The binder covers a surface made almost entirely of loops on its target, a phospholipid-binding protein of the PBP family. The binder is a helical minibinder of 91 residues that meets this surface with its first and third helices.

Target sequence: MTGIDLKSSAFHDHETIPRRHAMEGENVSPPLTWSGVPDRAEELALLCEDPDAPSGTFVHWLVTGIDPHTAGLPAGWAAPGSHPHTNGYGQSGWGGPQPPAGDRAHRYFFRLYALPGPVSIPDEATADEAHRVLDRQQLASGTLVGLYQR

Starting binder sequence: RAREERERQIAIIEQGIRNQRGYARQFRGVDPELERQLEQALSDYEAALERARGSSARELRRVERRGMERLLALFDRVQAVAREQAAAARV

Co-folded model of the target and the binder:
Amino acid sequence: MTGIDLKSSAFHDHETIPRRHAMEGENVSPPLTWSGVPDRAEELALLCEDPDAPSGTFVHWLVTGIDPHTAGLPAGWAAPGSHPHTNGYGQSGWGGPQPPAGDRAHRYFFRLYALPGPVSIPDEATADEAHRVLDRQQLASGTLVGLYQR
Amino acid sequence: RAREERERQIAIIEQGIRNQRGYARQFRGVDPELERQLEQALSDYEAALERARGSSARELRRVERRGMERLLALFDRVQAVAREQAAAARV
Repeated sequence: MTGIDLKSSAFHDHETIPRRHAMEGENVSPPLTWSGVPDRAEELALLCEDPDAPSGTFVHWLVTGIDPHTAGLPAGWAAPGSHPHTNGYGQSGWGGPQPPAGDRAHRYFFRLYALPGPVSIPDEATADEAHRVLDRQQLASGTLVGLYQR
Repeated sequence: RAREERERQIAIIEQGIRNQRGYARQFRGVDPELERQLEQALSDYEAALERARGSSARELRRVERRGMERLLALFDRVQAVAREQAAAARV
């Protein structure tokens, strides 16, 4: 069972991410909740990526070192003690959607990983670099997909 | 109250400029003319912020709106070029 149940109170799976969370809006991280973290987990990692970006998969959010006993993050909040990595905009933490106007909606994959211990991921990791570490070491994972279109 | 609102709006704009400058780096080498226009638009946006620092939050939001509209239009154009280049490379 790899089933972490990852949800948001702001949008349902495969539904539109509210403009508030987009770069053109308030650029506030979306609220997330989850369940099903294995008891063995020593930390969680959270990744948000857009594989539909014109220049290749874009990293919107990468956070490591999340306390495995947390059950969510409110909108705009950082997990205490965690490490918010540099995102594709060159800034720490969440950077919201900014897809080209006229594209069909891009898919924003939120992935939560339960890990048996600390991981070593570069601060400015690409999506591929993050996946190589997280996919290999996970105890369980969950995915939530949001859509955004300009 | 007004001072706090102004300072919060300035911080929003400054963060926005940092995000957009970082985003522009993703498109280096795609189109030299659009790259130059993006840099000019970022510089002009910074200059507009500096001229408006003492203005009301409402005026600062106008500066943000104008600066972001120009940047978004340029990003849409450079992304279209990048997409065309990617499509051509697959042939």

The structures here are computed, so read every effect on binding as a prediction. Each design is made from, and compared with, the baseline, meaning the best binder so far.

Problem: Would Y23L with R83Q make a stronger or a weaker candidate?

Solution: Much weaker, the prediction says, and no reliable complex emerges. In the baseline, Y23 on helix 1 lies against the target's aromatic F58 and Y89, while R83 on helix 3 touches target P54 and forms a salt bridge with D103. Losing the ring, the charge or both could be responsible.

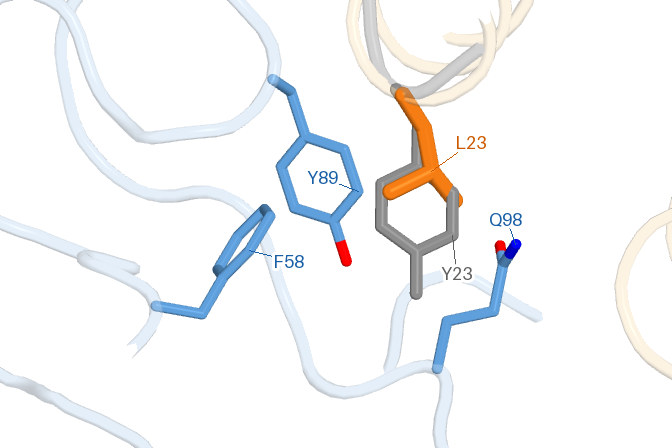
Y23L near target F58, Y89 and Q98, with the old side chain gray, the new one orange and target residues blue. Each close-up shows one of several predicted models, with close polar atoms joined by dashes; the text goes by what most predictions agree on, which may be fewer bonds.

Problem: What are R18I and L72F likely to do to binding?

Solution: Likely diminish it. On helix 1, I18 rests on target Q91, which arginine only grazed. On helix 3, F72 keeps leucine's contacts with target Q98 and R150 and reaches E24. Binder Y23 also gains a backbone hydrogen bond with target Y89. These added contacts leave the decline unexplained.

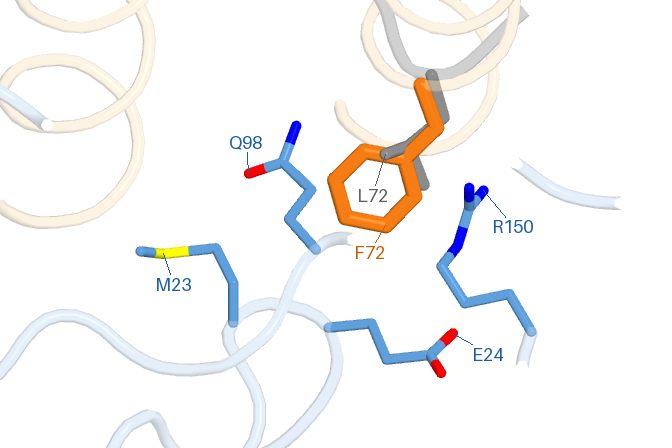
L72F with target M23, E24, Q98 and R150.

Problem: Is Q26S a gain, a loss or neutral?

Solution: A predicted loss. From helix 1, Q26 lies against target F58 and hydrogen-bonds to the backbone of G88. Serine makes no lasting contact, probably because it is too short to reach.

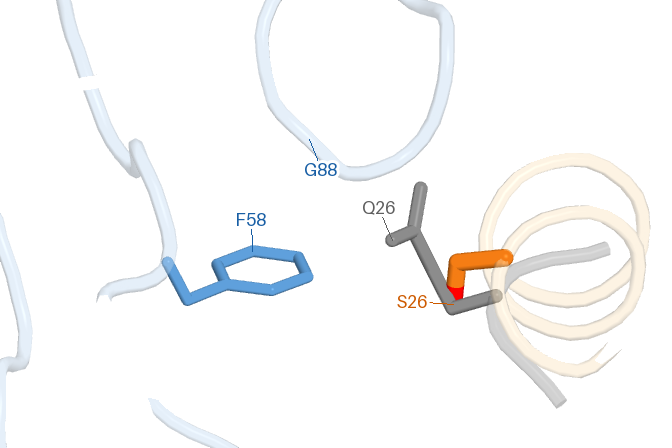
Q26S with target F58 and G88.

Problem: How do D76E and A82K rate: helpful, harmful or neutral?

Solution: Very harmful in the model, which cannot place the binder reliably. D76 on helix 3 nestles against target A101, hydrogen-bonds to its backbone and pairs with the positive R150. Glutamate keeps the charge but may be too long for this arrangement. The lysine could also interfere, since A82 only skims target S55.

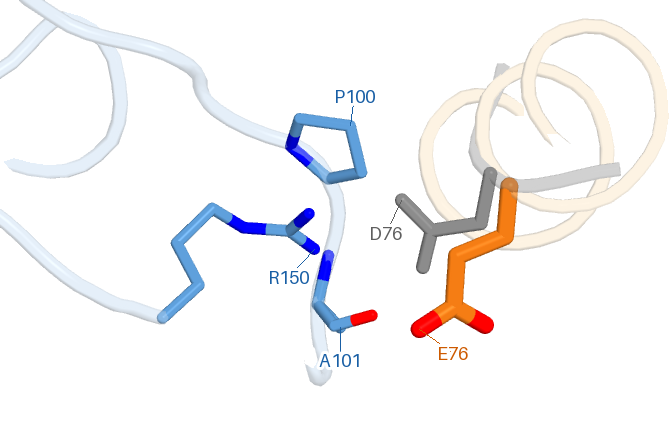
D76E laid onto the baseline pose, with target P100, A101 and R150.

Problem: Would R18E with Q79E be a stronger or a weaker candidate?

Solution: Far weaker by prediction, with no dependable pose. R18 brushes target Y89 and Q91, and Q79 on helix 3 sits on target P54 and P100. Prolines offer a carboxylate no partner, so E79 may fit poorly, though the charge reversal at 18 could matter too.

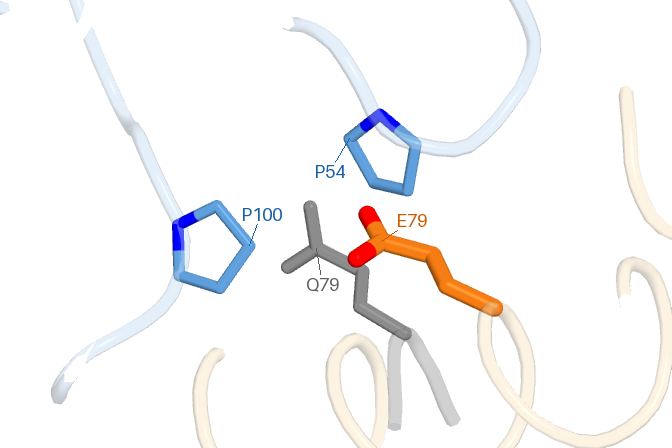
Q79E with target P54 and P100.

Problem: What are R18L and D76Q likely to do to binding?

Solution: Likely diminish it greatly, as the binder finds no settled position. Glutamine cannot replace D76's salt bridge with target R150. That seems a bigger sacrifice than R18's glancing contacts, but neither swap is tested alone.

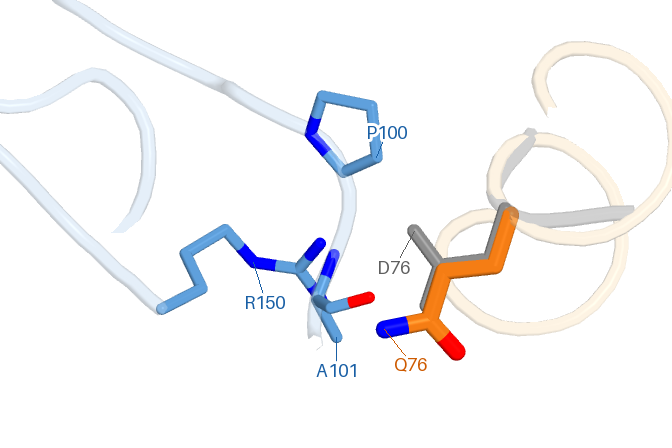
D76Q laid onto the baseline pose, with target P100, A101 and R150.

Problem: Does L72R count as a gain, a loss or neutral?

Solution: A large predicted loss, leaving no credible complex. Leucine supplies an uncharged surface against target Q98 and R150. Arginine would bring a long, positive side chain beside the positive R150, and repulsion or crowding may follow.

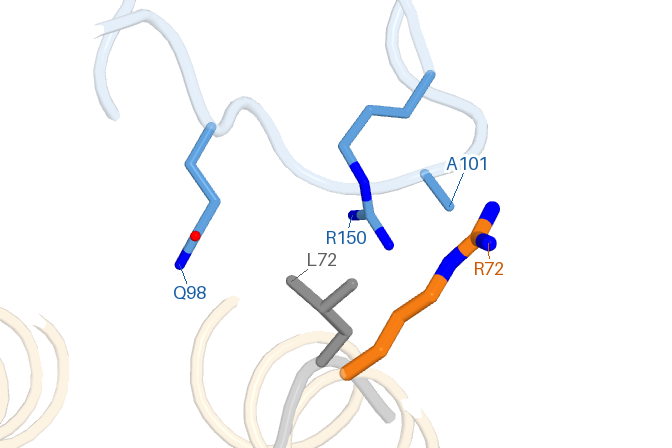
L72R laid onto the baseline pose, with target Q98, A101 and R150.

Problem: Does N19Y help, hurt or make no difference?

Solution: It is predicted to help. N19 on helix 1 touches target M23 and Y89. Tyrosine keeps those contacts, extends to Q91 and G95, and hydrogen-bonds to the backbone of W94. The larger side chain apparently fills space that asparagine leaves open, and this design becomes the baseline.

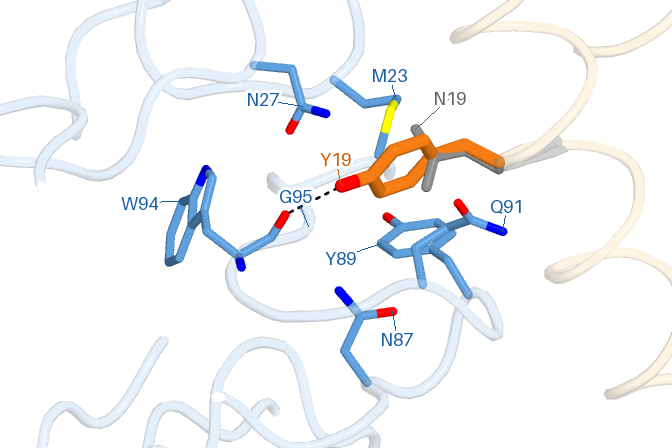
N19Y with target M23, N27, N87, Y89, Q91, W94 and G95.

Problem: Would Y23V with F27Q make a stronger or a weaker candidate?

Solution: Much weaker, it seems from the model, which yields no trustworthy pose. Valine probably cannot cover target F58 and Y89 as tyrosine does, echoing the earlier leucine design. F27, also on helix 1, hardly meets target S55, but its replacement may contribute.

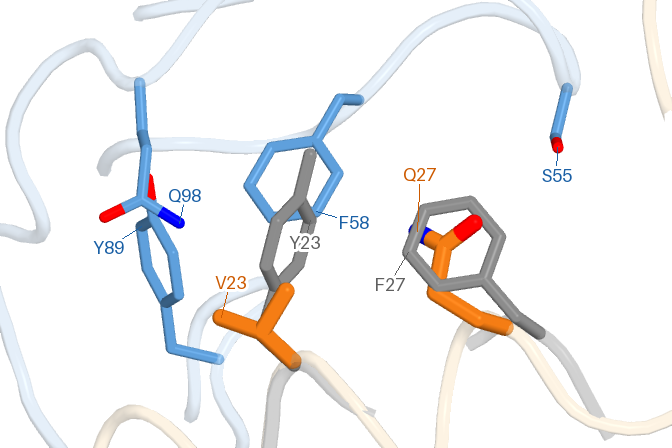
Y23V and F27Q laid onto the baseline pose, with target S55, F58, Y89 and Q98.

Problem: What are Y19N and A47S likely to do to binding?

Solution: Likely diminish it sharply. The restored asparagine touches only target M23, giving up Y89, Q91, G95 and the hydrogen bond to W94. Position 47, on helix 2, stays off the target with either residue. Position 19 is the natural suspect, given the earlier N19Y result.

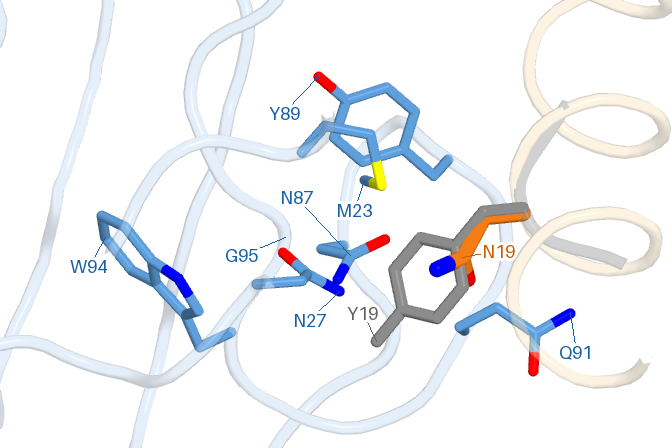
Y19N with target M23, N27, N87, Y89, Q91, W94 and G95.

Problem: Which label fits Q20H: gain, loss or neutral?

Solution: A large computed loss. Histidine on helix 1 keeps glutamine's hydrogen bond to target Q98 and adds contact with target M23. The contacts do not explain the drop, although a rigid ring may be awkward here.

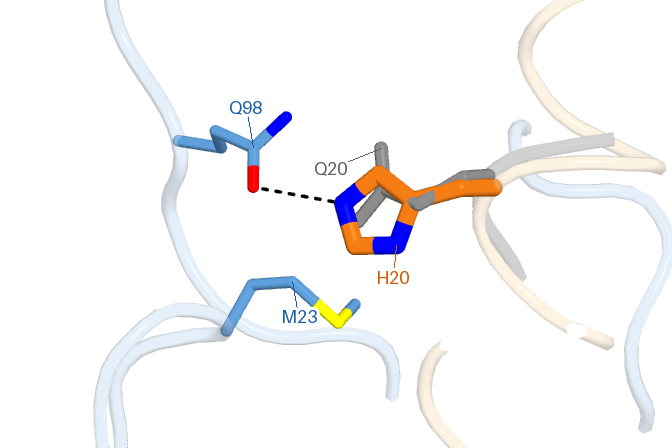
Q20H with target M23 and Q98.

Problem: How do Y19M and Q20N rate: helpful, harmful or neutral?

Solution: Helpful, by prediction. Methionine covers target M23, Y89, Q91 and G95 without tyrosine's hydrogen bond to W94, and N20 still bonds to target Q98. Elsewhere on helix 1, I12 now meets target E26, Q15 hydrogen-bonds to target N27, and R18 settles on target Q91. A flexible side chain beside a shorter amide may let the helix seat better, though their effects cannot be separated. Both swaps enter the baseline.

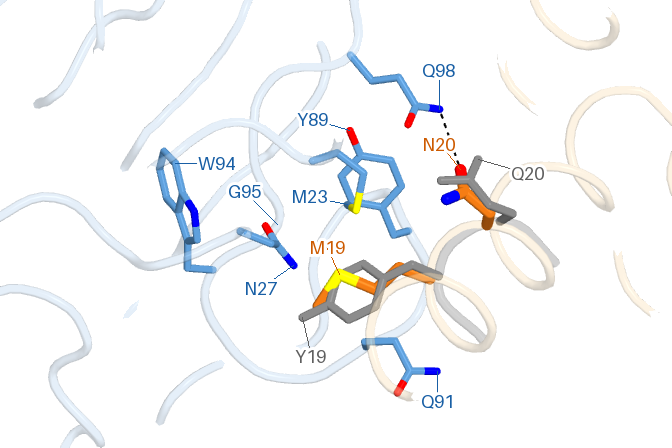
Y19M and Q20N with target M23, N27, Y89, Q91, W94, G95 and Q98.

Problem: Would R18Y with R83M be a stronger or a weaker candidate?

Solution: Far weaker in the prediction, with the binder's placement uncertain. Methionine might still touch target P54 but cannot form R83's salt bridge with D103. Tyrosine may also disturb the contact that R18 now makes with target Q91.

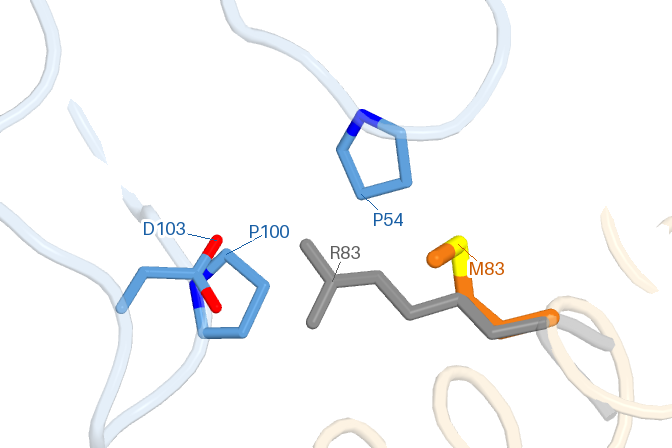
R83M laid onto the baseline pose, with target P54, P100 and D103.

Problem: What are E64D and L72A likely to do to binding?

Solution: Likely diminish it a great deal, and no convincing complex forms. Alanine is probably too small to reach target Q98 and R150 as leucine does. E64 on helix 3 only grazes target E24 and G25, and aspartate keeps a negative charge near that acidic loop.

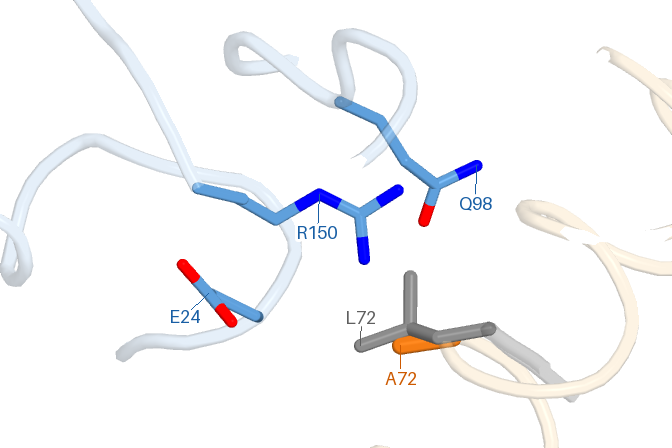
L72A with target E24, Q98 and R150.

Problem: Is M68Y with Q79V a gain, a loss or neutral?

Solution: A large predicted loss, without a reliable pose. M68 on helix 3 lightly touches target M23, E24 and Q98, where tyrosine could be too bulky. Q79 rests on target P100 in this baseline, and the short, branched valine may miss it while also suiting a helix less well.

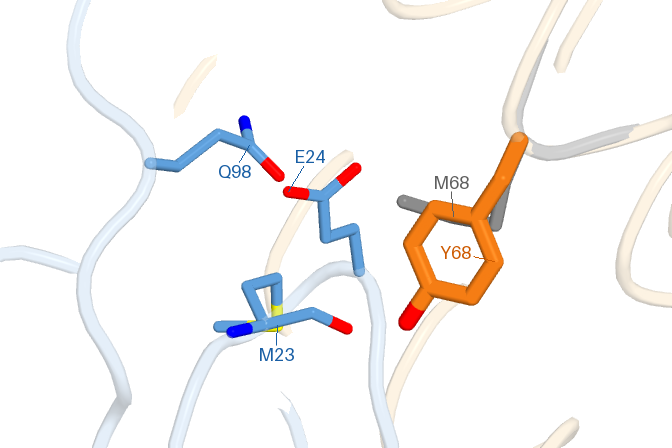
M68Y laid onto the baseline pose, with target M23, E24 and Q98.

Problem: Do R18N and D76V help, hurt or make no difference?

Solution: They are predicted to hurt badly, leaving the pose unresolved. Valine's side chain can neither pair with target R150 nor hydrogen-bond to the A101 backbone, and asparagine may fall short of target Q91. Designs replacing D76 with glutamate, glutamine or valine all fare poorly, though each carries a second swap.

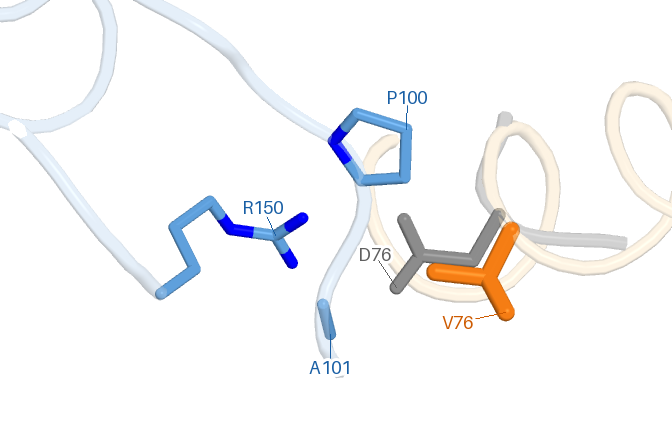
D76V laid onto the baseline pose, with target P100, A101 and R150.

Problem: Would E64R with Q79H make a stronger or a weaker candidate?

Solution: Stronger, the model suggests. R64 hydrogen-bonds to the backbone of target E24 and G25, which glutamate scarcely reached, and its positive charge plausibly suits that acidic loop. H79 lies against both target P54 and P100, where glutamine touched only P100, and flat rings often pack well on proline. Binder M68 gains firm contact with target M23, while R83 leaves P54. Either swap or both may account for the gain, and both enter the baseline.

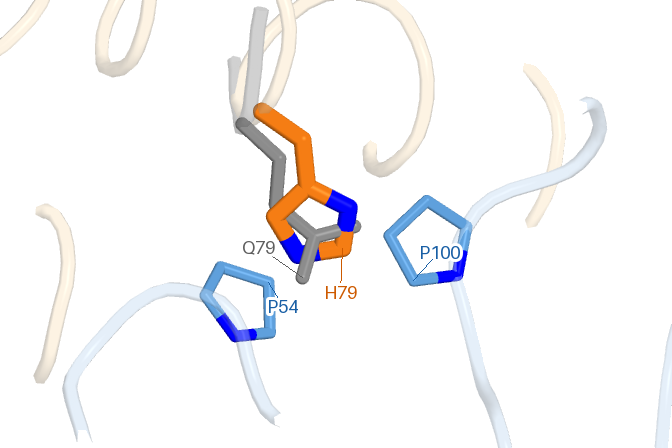
Q79H with target P54 and P100.

This last baseline is the best design overall. It differs from the start by N19M, Q20N, E64R and Q79H, is predicted to bind far better, and has a confidently modelled interface.

Final binder sequence: RAREERERQIAIIEQGIRMNRGYARQFRGVDPELERQLEQALSDYEAALERARGSSARELRRVRRRGMERLLALFDRVHAVAREQAAAARV

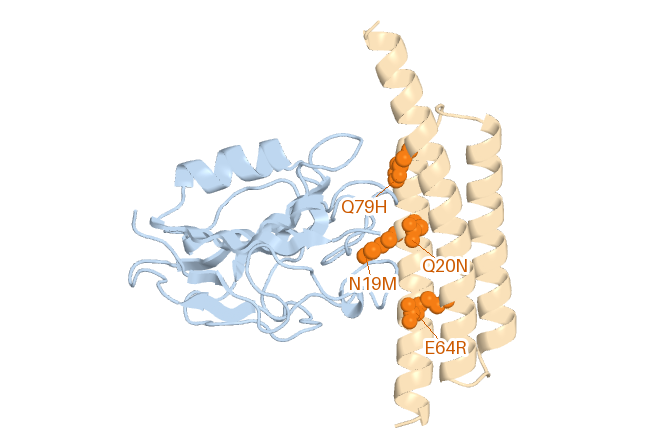
The whole final complex, with the target pale blue, the binder pale orange and side chains that differ from the start as orange spheres.

On helix 1, the predictions favor a large, mostly nonpolar side chain at 19, methionine or tyrosine, to cover target M23, Y89, Q91 and G95. They favor an amide at 20 for target Q98, tyrosine at 23 against target F58 and Y89, and glutamine at 26 to reach the backbone of target G88. Binder R8 adds a salt bridge with target E26, although binder E5 places a like charge near that same residue.

On helix 3, they favor leucine at 72 against target Q98 and R150, aspartate at 76 for target A101 and R150, and arginine at 83 for target D103. Arginine at 64, by the target's acidic loop, and histidine at 79, on its prolines, are favored as a pair.

The clearest things to avoid, each predicted from a single swap, are histidine at 20, serine at 26 and arginine at 72. Paired swaps argue more tentatively against losing the ring at 23, resizing 72, replacing the aspartate at 76, putting glutamate or valine at 79, or removing the charge at 83. Extra contacts alone do not ensure a better prediction on this surface, where the length and charge of each side chain appear to need a close match to the loop it faces.